Q: The target is ferredoxin-1 from Cyanobacteriota.

Target sequence: MTVYQVRLINEAQGLDCTIPVPDDQYILDIAKDNGIRLPSGCEQGDCSVCVAKLLNGQVDQREQKFLRPAEIALGYTVTCVAYPRSDCTLYTHQEQVLYQSSLYHQPNSD

Starting minibinder: SEEEIEEELKIIIITIIIEMMRNGVSPEEIIEIIEALIEFAEENGLKQVVIVLNGIIWVIENMPEEAIEELVEELMEYIEKVEEERNN

The predicted pose of the binder on its target:
């Protein structure tokens, strides 16, 4: 088990924290354990509420069911089912950004 | 600006990779090329390029073949959208 330093940032939310996340734990779970308030919804990888964007590093989100392949390639990350695979930096609260950039998918638009 | 230049490089690199995939270049060959491009991008501080290149490898290595086909189509549409926005 390797523990990676995961930086969570969003200036509009007043967030810039780094947390130690084991490579067998979800980033969102460890953030919550450290008292960091992040958006959460289904926590099963099946919605966009917890989506962040990877700015540096790598994650493994093999259980996610919401993002299209191109969104994954562009760095969008479903943090509730994402394992870190390096030290990484995530820009949080990206649900609306994802929604605006998607050509194919419009999650619950109501 | 440096951000605009990096964005242009990202689009060019994605386009080249898509064309290789559409022309039947094997997944193994694609990954080798991408790994060489990652080394170049890291040496030059092109962080967004590194993210996308690693993301493409991840899809190729971890998702079914149908997802790889979707990746190609979706990245083509992404590029078209980016190019339309630049021309407006």

A: All structures and outcomes here are computed, and none has been checked by measurement.

Q: The first step is Leu71Phe + Glu77Asp. Binder Leu71 rests on target Pro69 and Ala70, while Glu77 has no stable contact. What happens?

A: The pair is predicted to weaken binding greatly. Phe71 adds target Ala73 and Asp77 meets Leu103, but binder Trp58 loses target Gln61, Arg62 and Ile72. The larger ring may shift the fit, though either mutation could be responsible.

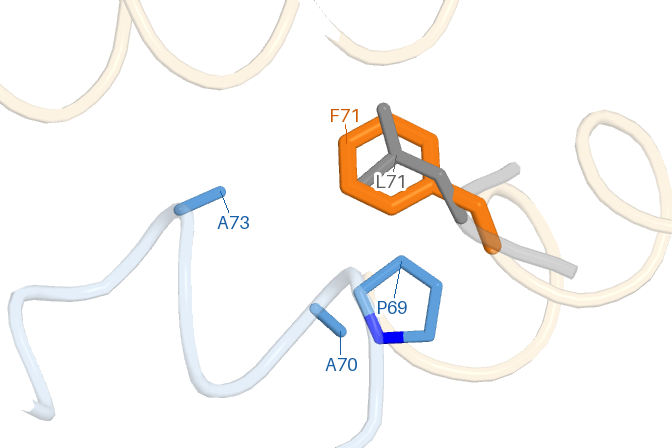
Leu71Phe by target Pro69, Ala70 and Ala73, with the old side chain gray, the new orange and the target blue. Each close-up shows one of several predicted models, with close polar atoms joined by dashes; a bond that most other predictions lack is treated as absent in the text.

Q: And Gly55Asn + Lys81Arg? Gly55 grazes target Ile72 and Ala73, and Lys81 hydrogen-bonds to the target's Ser101 backbone.

A: These are predicted to strengthen binding, giving the current lead. Asn55 hydrogen-bonds to the target's Ile72 backbone and sits against Ala73, while Arg81 bonds to its Ser102 backbone. Asparagine plausibly supplies an anchor that glycine cannot, but the credit is shared.

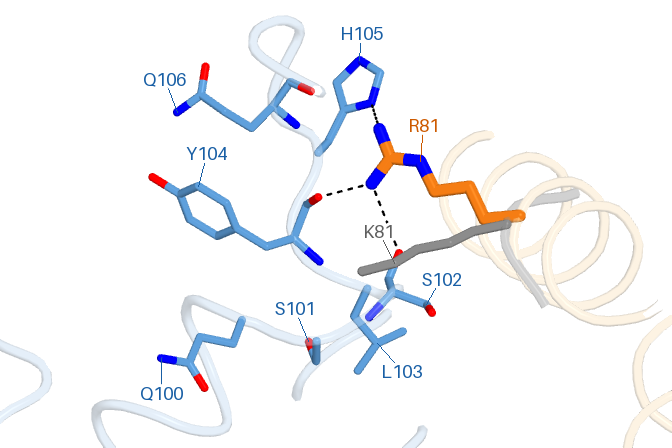
Lys81Arg beside target residues Gln100 to Gln106.

Q: What about Ile14Leu + Leu71Phe? Ile14, in the first helix, brushes target Leu74, and Leu71 lies on Pro69 and Ala70.

A: Much weaker binding is predicted. Leu14 has no lasting contact, Phe71 again reaches target Ala73, and binder Arg81 stops packing against target Ser102. New contacts elsewhere apparently cannot compensate.

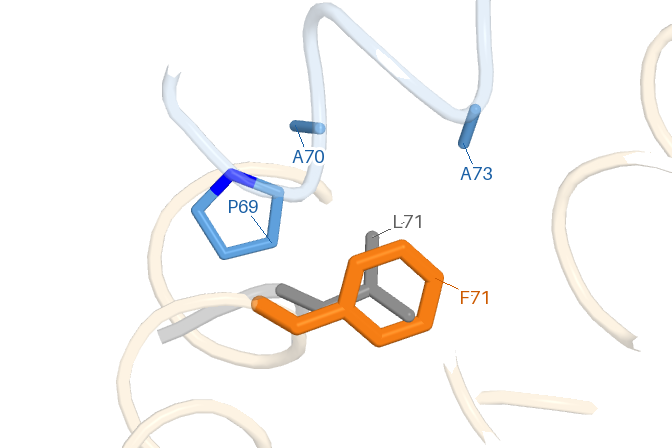
Leu71Phe near target Pro69, Ala70 and Ala73.

Q: Suppose that same Leu71Phe comes with Ile51Val, where the isoleucine covers target Leu54, Leu55 and Asn56?

A: That is predicted to weaken binding. Val51 gives up target Leu55, and Phe71 adds Ala73. Binder Val52, Trp58 and Glu70 also lose contacts while Lys47 and Met63 gain some, suggesting a shifted fit.

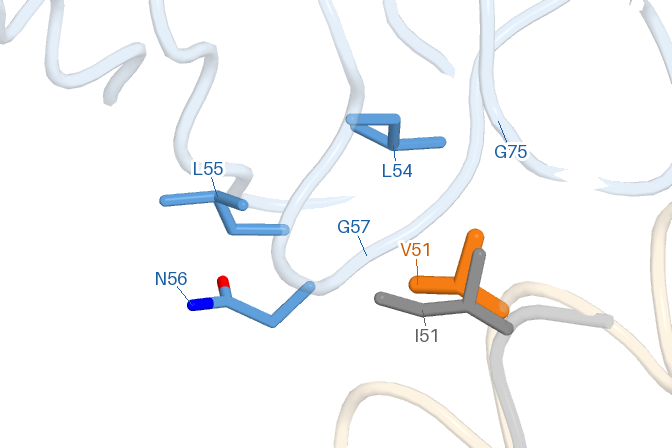
Ile51Val beside target Leu54, Leu55 and Asn56.

Q: And Met63Tyr + Leu71Phe? Met63, in a loop, touches target Ile72, close to Leu71's partners Pro69 and Ala70.

A: Predicted binding drops sharply. Tyr63 keeps Ile72, and both rings touch Pro69, which binder Glu70 now leaves. They may crowd this end of the target's helix.

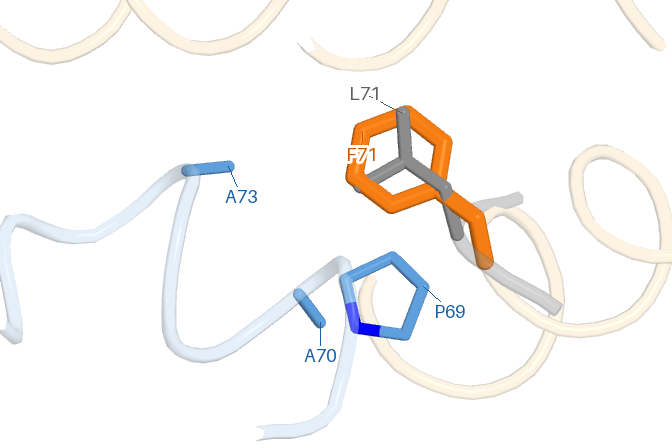
Leu71Phe against target Pro69, Ala70 and Ala73.

Q: What does Met63Tyr do alone, over target Ile72?

A: It too is predicted to weaken binding greatly. Tyr63 holds Ile72 and even hydrogen-bonds to target Gln64, so the contacts don't explain it. Flexible methionine may fit better than a rigid ring.

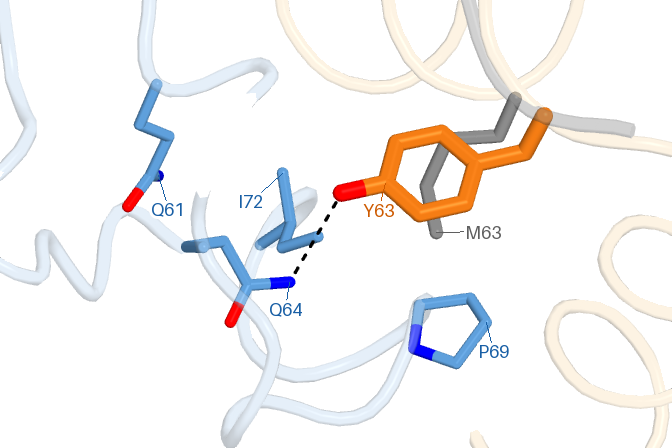
Met63Tyr among target Gln61, Gln64, Pro69 and Ile72.

Q: Next is Val52Tyr + Val82Asn. Val52 leans on target Leu74, and Val82 has no regular partner.

A: The prediction is a large weakening. Tyr52 spreads onto target Ala73 and Asn82 stays free. Polar contacts form elsewhere, but binder Tyr78 loses target Leu103. Bulk at 52 may be the trouble, though the mutations aren't separated.

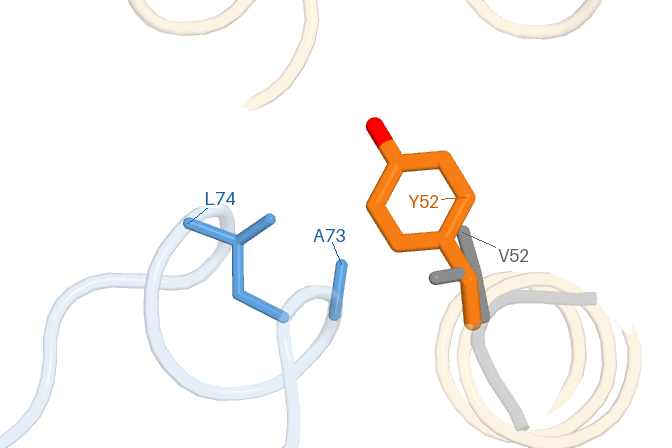
Val52Tyr beside target Ala73 and Leu74.

Q: How about Ile56Lys + Asn62Met? Ile56 only skims target Ala73, and Asn62 makes no consistent contact.

A: Binding is predicted to be far weaker, with no reliable placement on the target. Lysine may bring charge into a nonpolar spot, although Met62 could contribute.

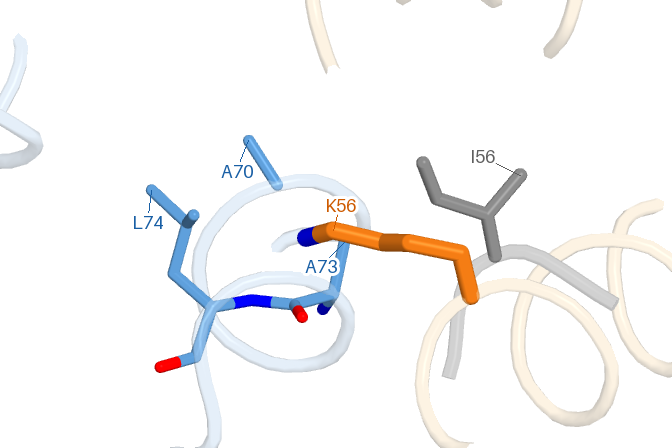
Ile56Lys overlaid on the current lead's pose, near target Ala70, Ala73 and Leu74.

Q: What if Asn55Leu replaces the residue that bonds to the target's Ile72 backbone and touches Ala73?

A: This is predicted to weaken binding. Leu55 nestles against target Leu54, Ile72 and Ala73, but its side chain cannot hydrogen-bond, and binder Val52, Tyr78 and Arg81 lose contacts. The polar anchor seems worth more than extra hydrophobic packing.

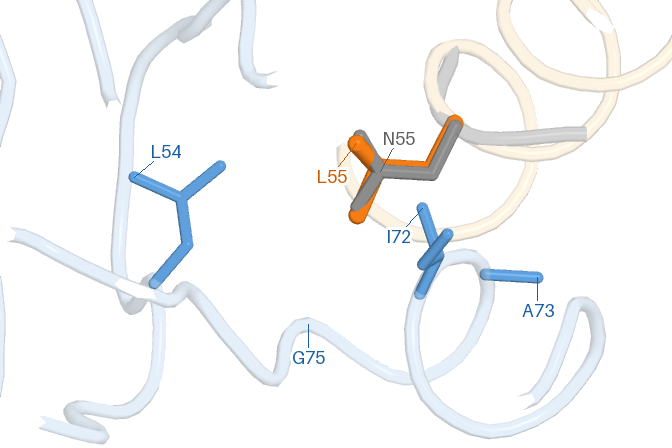
Asn55Leu among target Leu54, Ile72, Ala73 and Gly75.

Q: And Glu74Asp? Glu74 forms a salt bridge with target Arg68 and a hydrogen bond to the Ala70 backbone.

A: Predicted binding is about the same, so the current lead stays. Asp74 loses the backbone bond but keeps the salt bridge and touches target Ala70 and Leu103. Retaining the charge probably makes the shorter side chain acceptable.

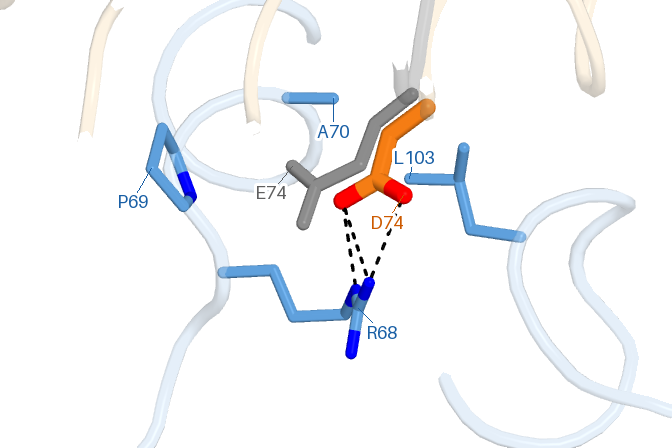
Glu74Asp near target Arg68, Pro69, Ala70 and Leu103.

Q: What of Met76Gln, where the methionine has no steady hold on the target?

A: Little change is predicted, and it isn't kept. Gln76 also stays clear, which likely explains the tolerance.

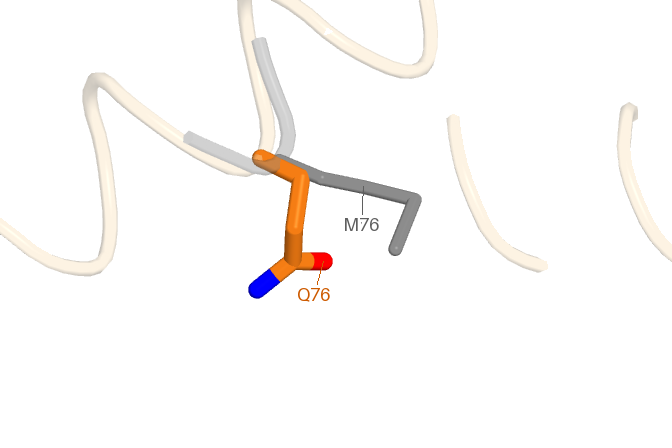
Met76Gln, with no target residue close enough to show.

Q: Now Ile51His + Leu75Glu. Ile51 lies across target Leu54, Leu55 and Asn56, and Leu75 across Ala70 and Leu74.

A: Together they are predicted to weaken binding severely, leaving the binder's position uncertain. Both put polar groups in place of hydrophobic contacts, and burying glutamate would be costly, but neither can be singled out.

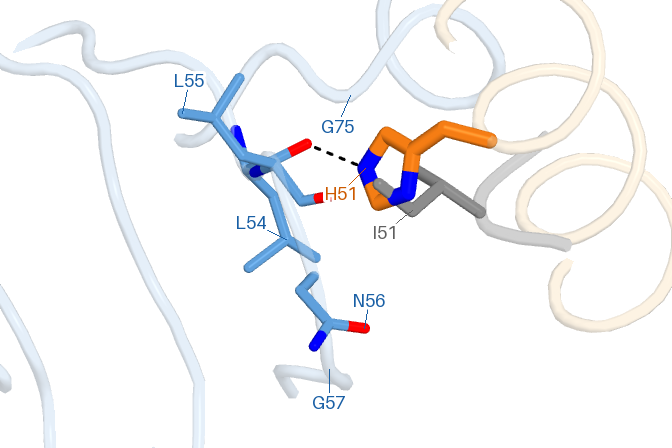
Ile51His by target Leu54, Leu55 and Asn56.

Q: And Ala67Phe + Leu75Phe? Ala67 just reaches target Pro69, while Leu75 touches Ala70 and Leu74.

A: A steep loss of binding is predicted. Phe67 settles on Pro69 and Phe75 adds target Ala73, but binder Glu74 loses its salt bridge to target Arg68. One or both rings may push the helices out of alignment.

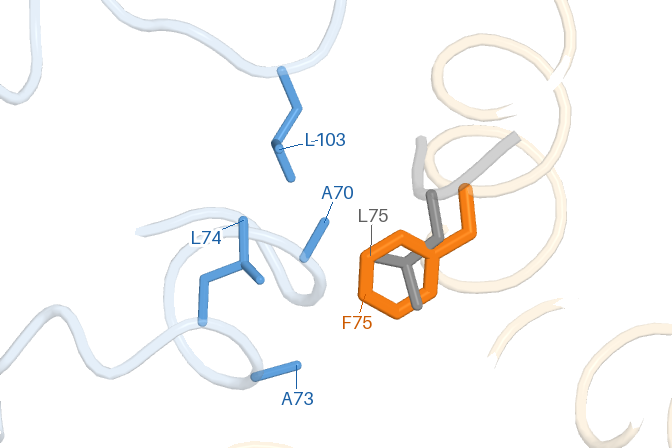
Leu75Phe near target Ala70, Ala73, Leu74 and Leu103.

Q: Does Val49Thr matter, at a position without stable target contact?

A: Predicted binding hardly moves, and the current lead stands. Threonine is shaped much like valine and likewise finds no partner.

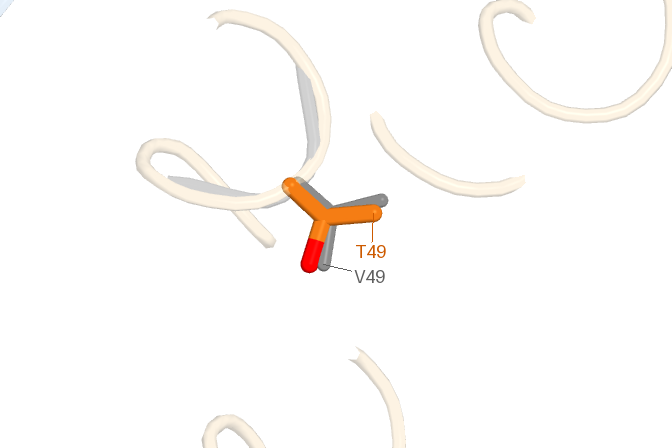
Val49Thr, with no target residue in drawing range.

Q: What about Ile14Arg, replacing the light touch on target Leu74?

A: It is predicted to weaken binding greatly. Arg14 makes no lasting contact, and binder Arg81 no longer packs against target Ser102. That explains little; perhaps the isoleucine supports the binder's own fold.

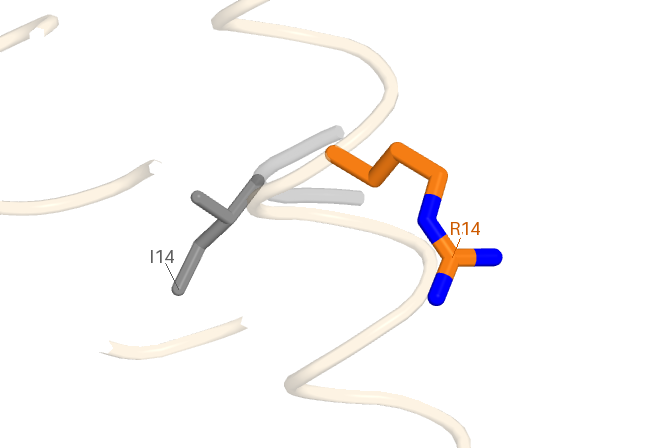
Ile14Arg with the earlier binder overlaid on the new pose, and no target residue near enough to draw.

Q: And Asn55Phe, at the contact with target Ala73 and the Ile72 backbone?

A: Far weaker binding is predicted, and no dependable arrangement emerges. Like leucine, phenylalanine cannot make the side-chain hydrogen bond, and its greater bulk probably fits worse.

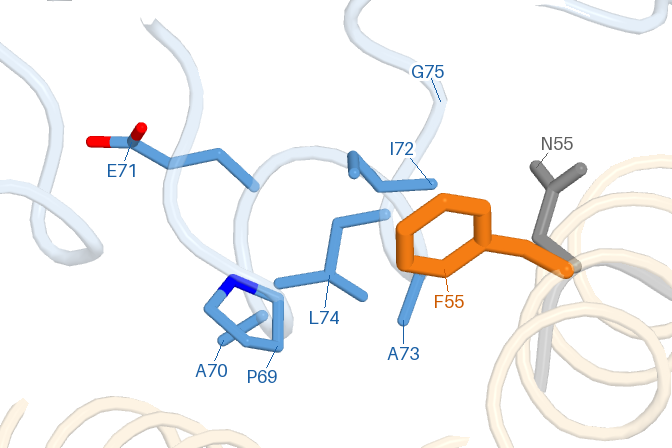
Asn55Phe overlaid on the current lead's pose, beside target Pro69 to Gly75.

Q: What does Ile51Val do alone, against target Leu54, Leu55 and Asn56?

A: It is predicted to strengthen binding and becomes the current lead. Val51 keeps Leu54 and Asn56 while releasing Leu55, so the smaller side chain may seat more comfortably. This also points to Leu71Phe as the harmful partner in their earlier pairing.

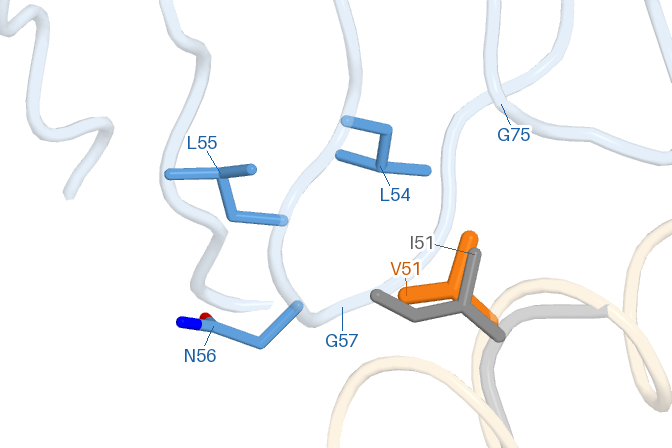
Ile51Val next to target Leu54, Leu55 and Asn56.

Q: Which design comes out best?

A: The one carrying Ile51Val + Gly55Asn + Lys81Arg, which is predicted to bind more strongly than the start through a confidently modelled interface.

Final sequence: SEEEIEEELKIIIITIIIEMMRNGVSPEEIIEIIEALIEFAEENGLKQVVVVLNNIIWVIENMPEEAIEELVEELMEYIERVEEERNN

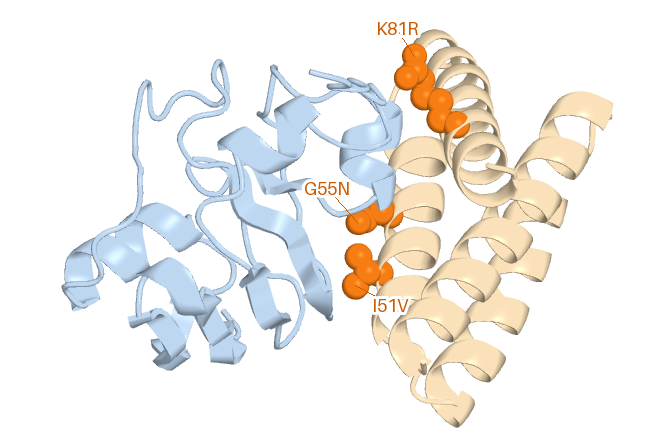
The final complex, with the target pale blue, the binder pale orange and the changed side chains as orange spheres.

Q: What does this target want from a binder?

A: The predictions favor modest nonpolar side chains around the target's Pro69 to Leu74 helix, supplied by binder Val52, Val59, Met63, Leu71 and Leu75. Binder Trp58 covers target Gln61, Arg62 and Ile72, Tyr78 meets Leu74, and a small valine at 51 suits Leu54 and Asn56.

For polar contacts, they favor binder Asn55 bonding to the target's Ile72 backbone and accept either acid at 74 near target Arg68. Binder Arg81 reaches the target's tail, finally at His105, though its separate benefit is unknown.

They argue against leucine or phenylalanine at binder position 55, tyrosine at 63, phenylalanine at 71 and arginine at 14. Rings at 52, 67 or 75, histidine at 51 and charges at 56 or 75 are suspect, but appear only in pairs. Positions 49 and 76 tolerate the polar swaps tried. Overall, the predictions favor a close fit over added bulk, even when bulk brings new contacts.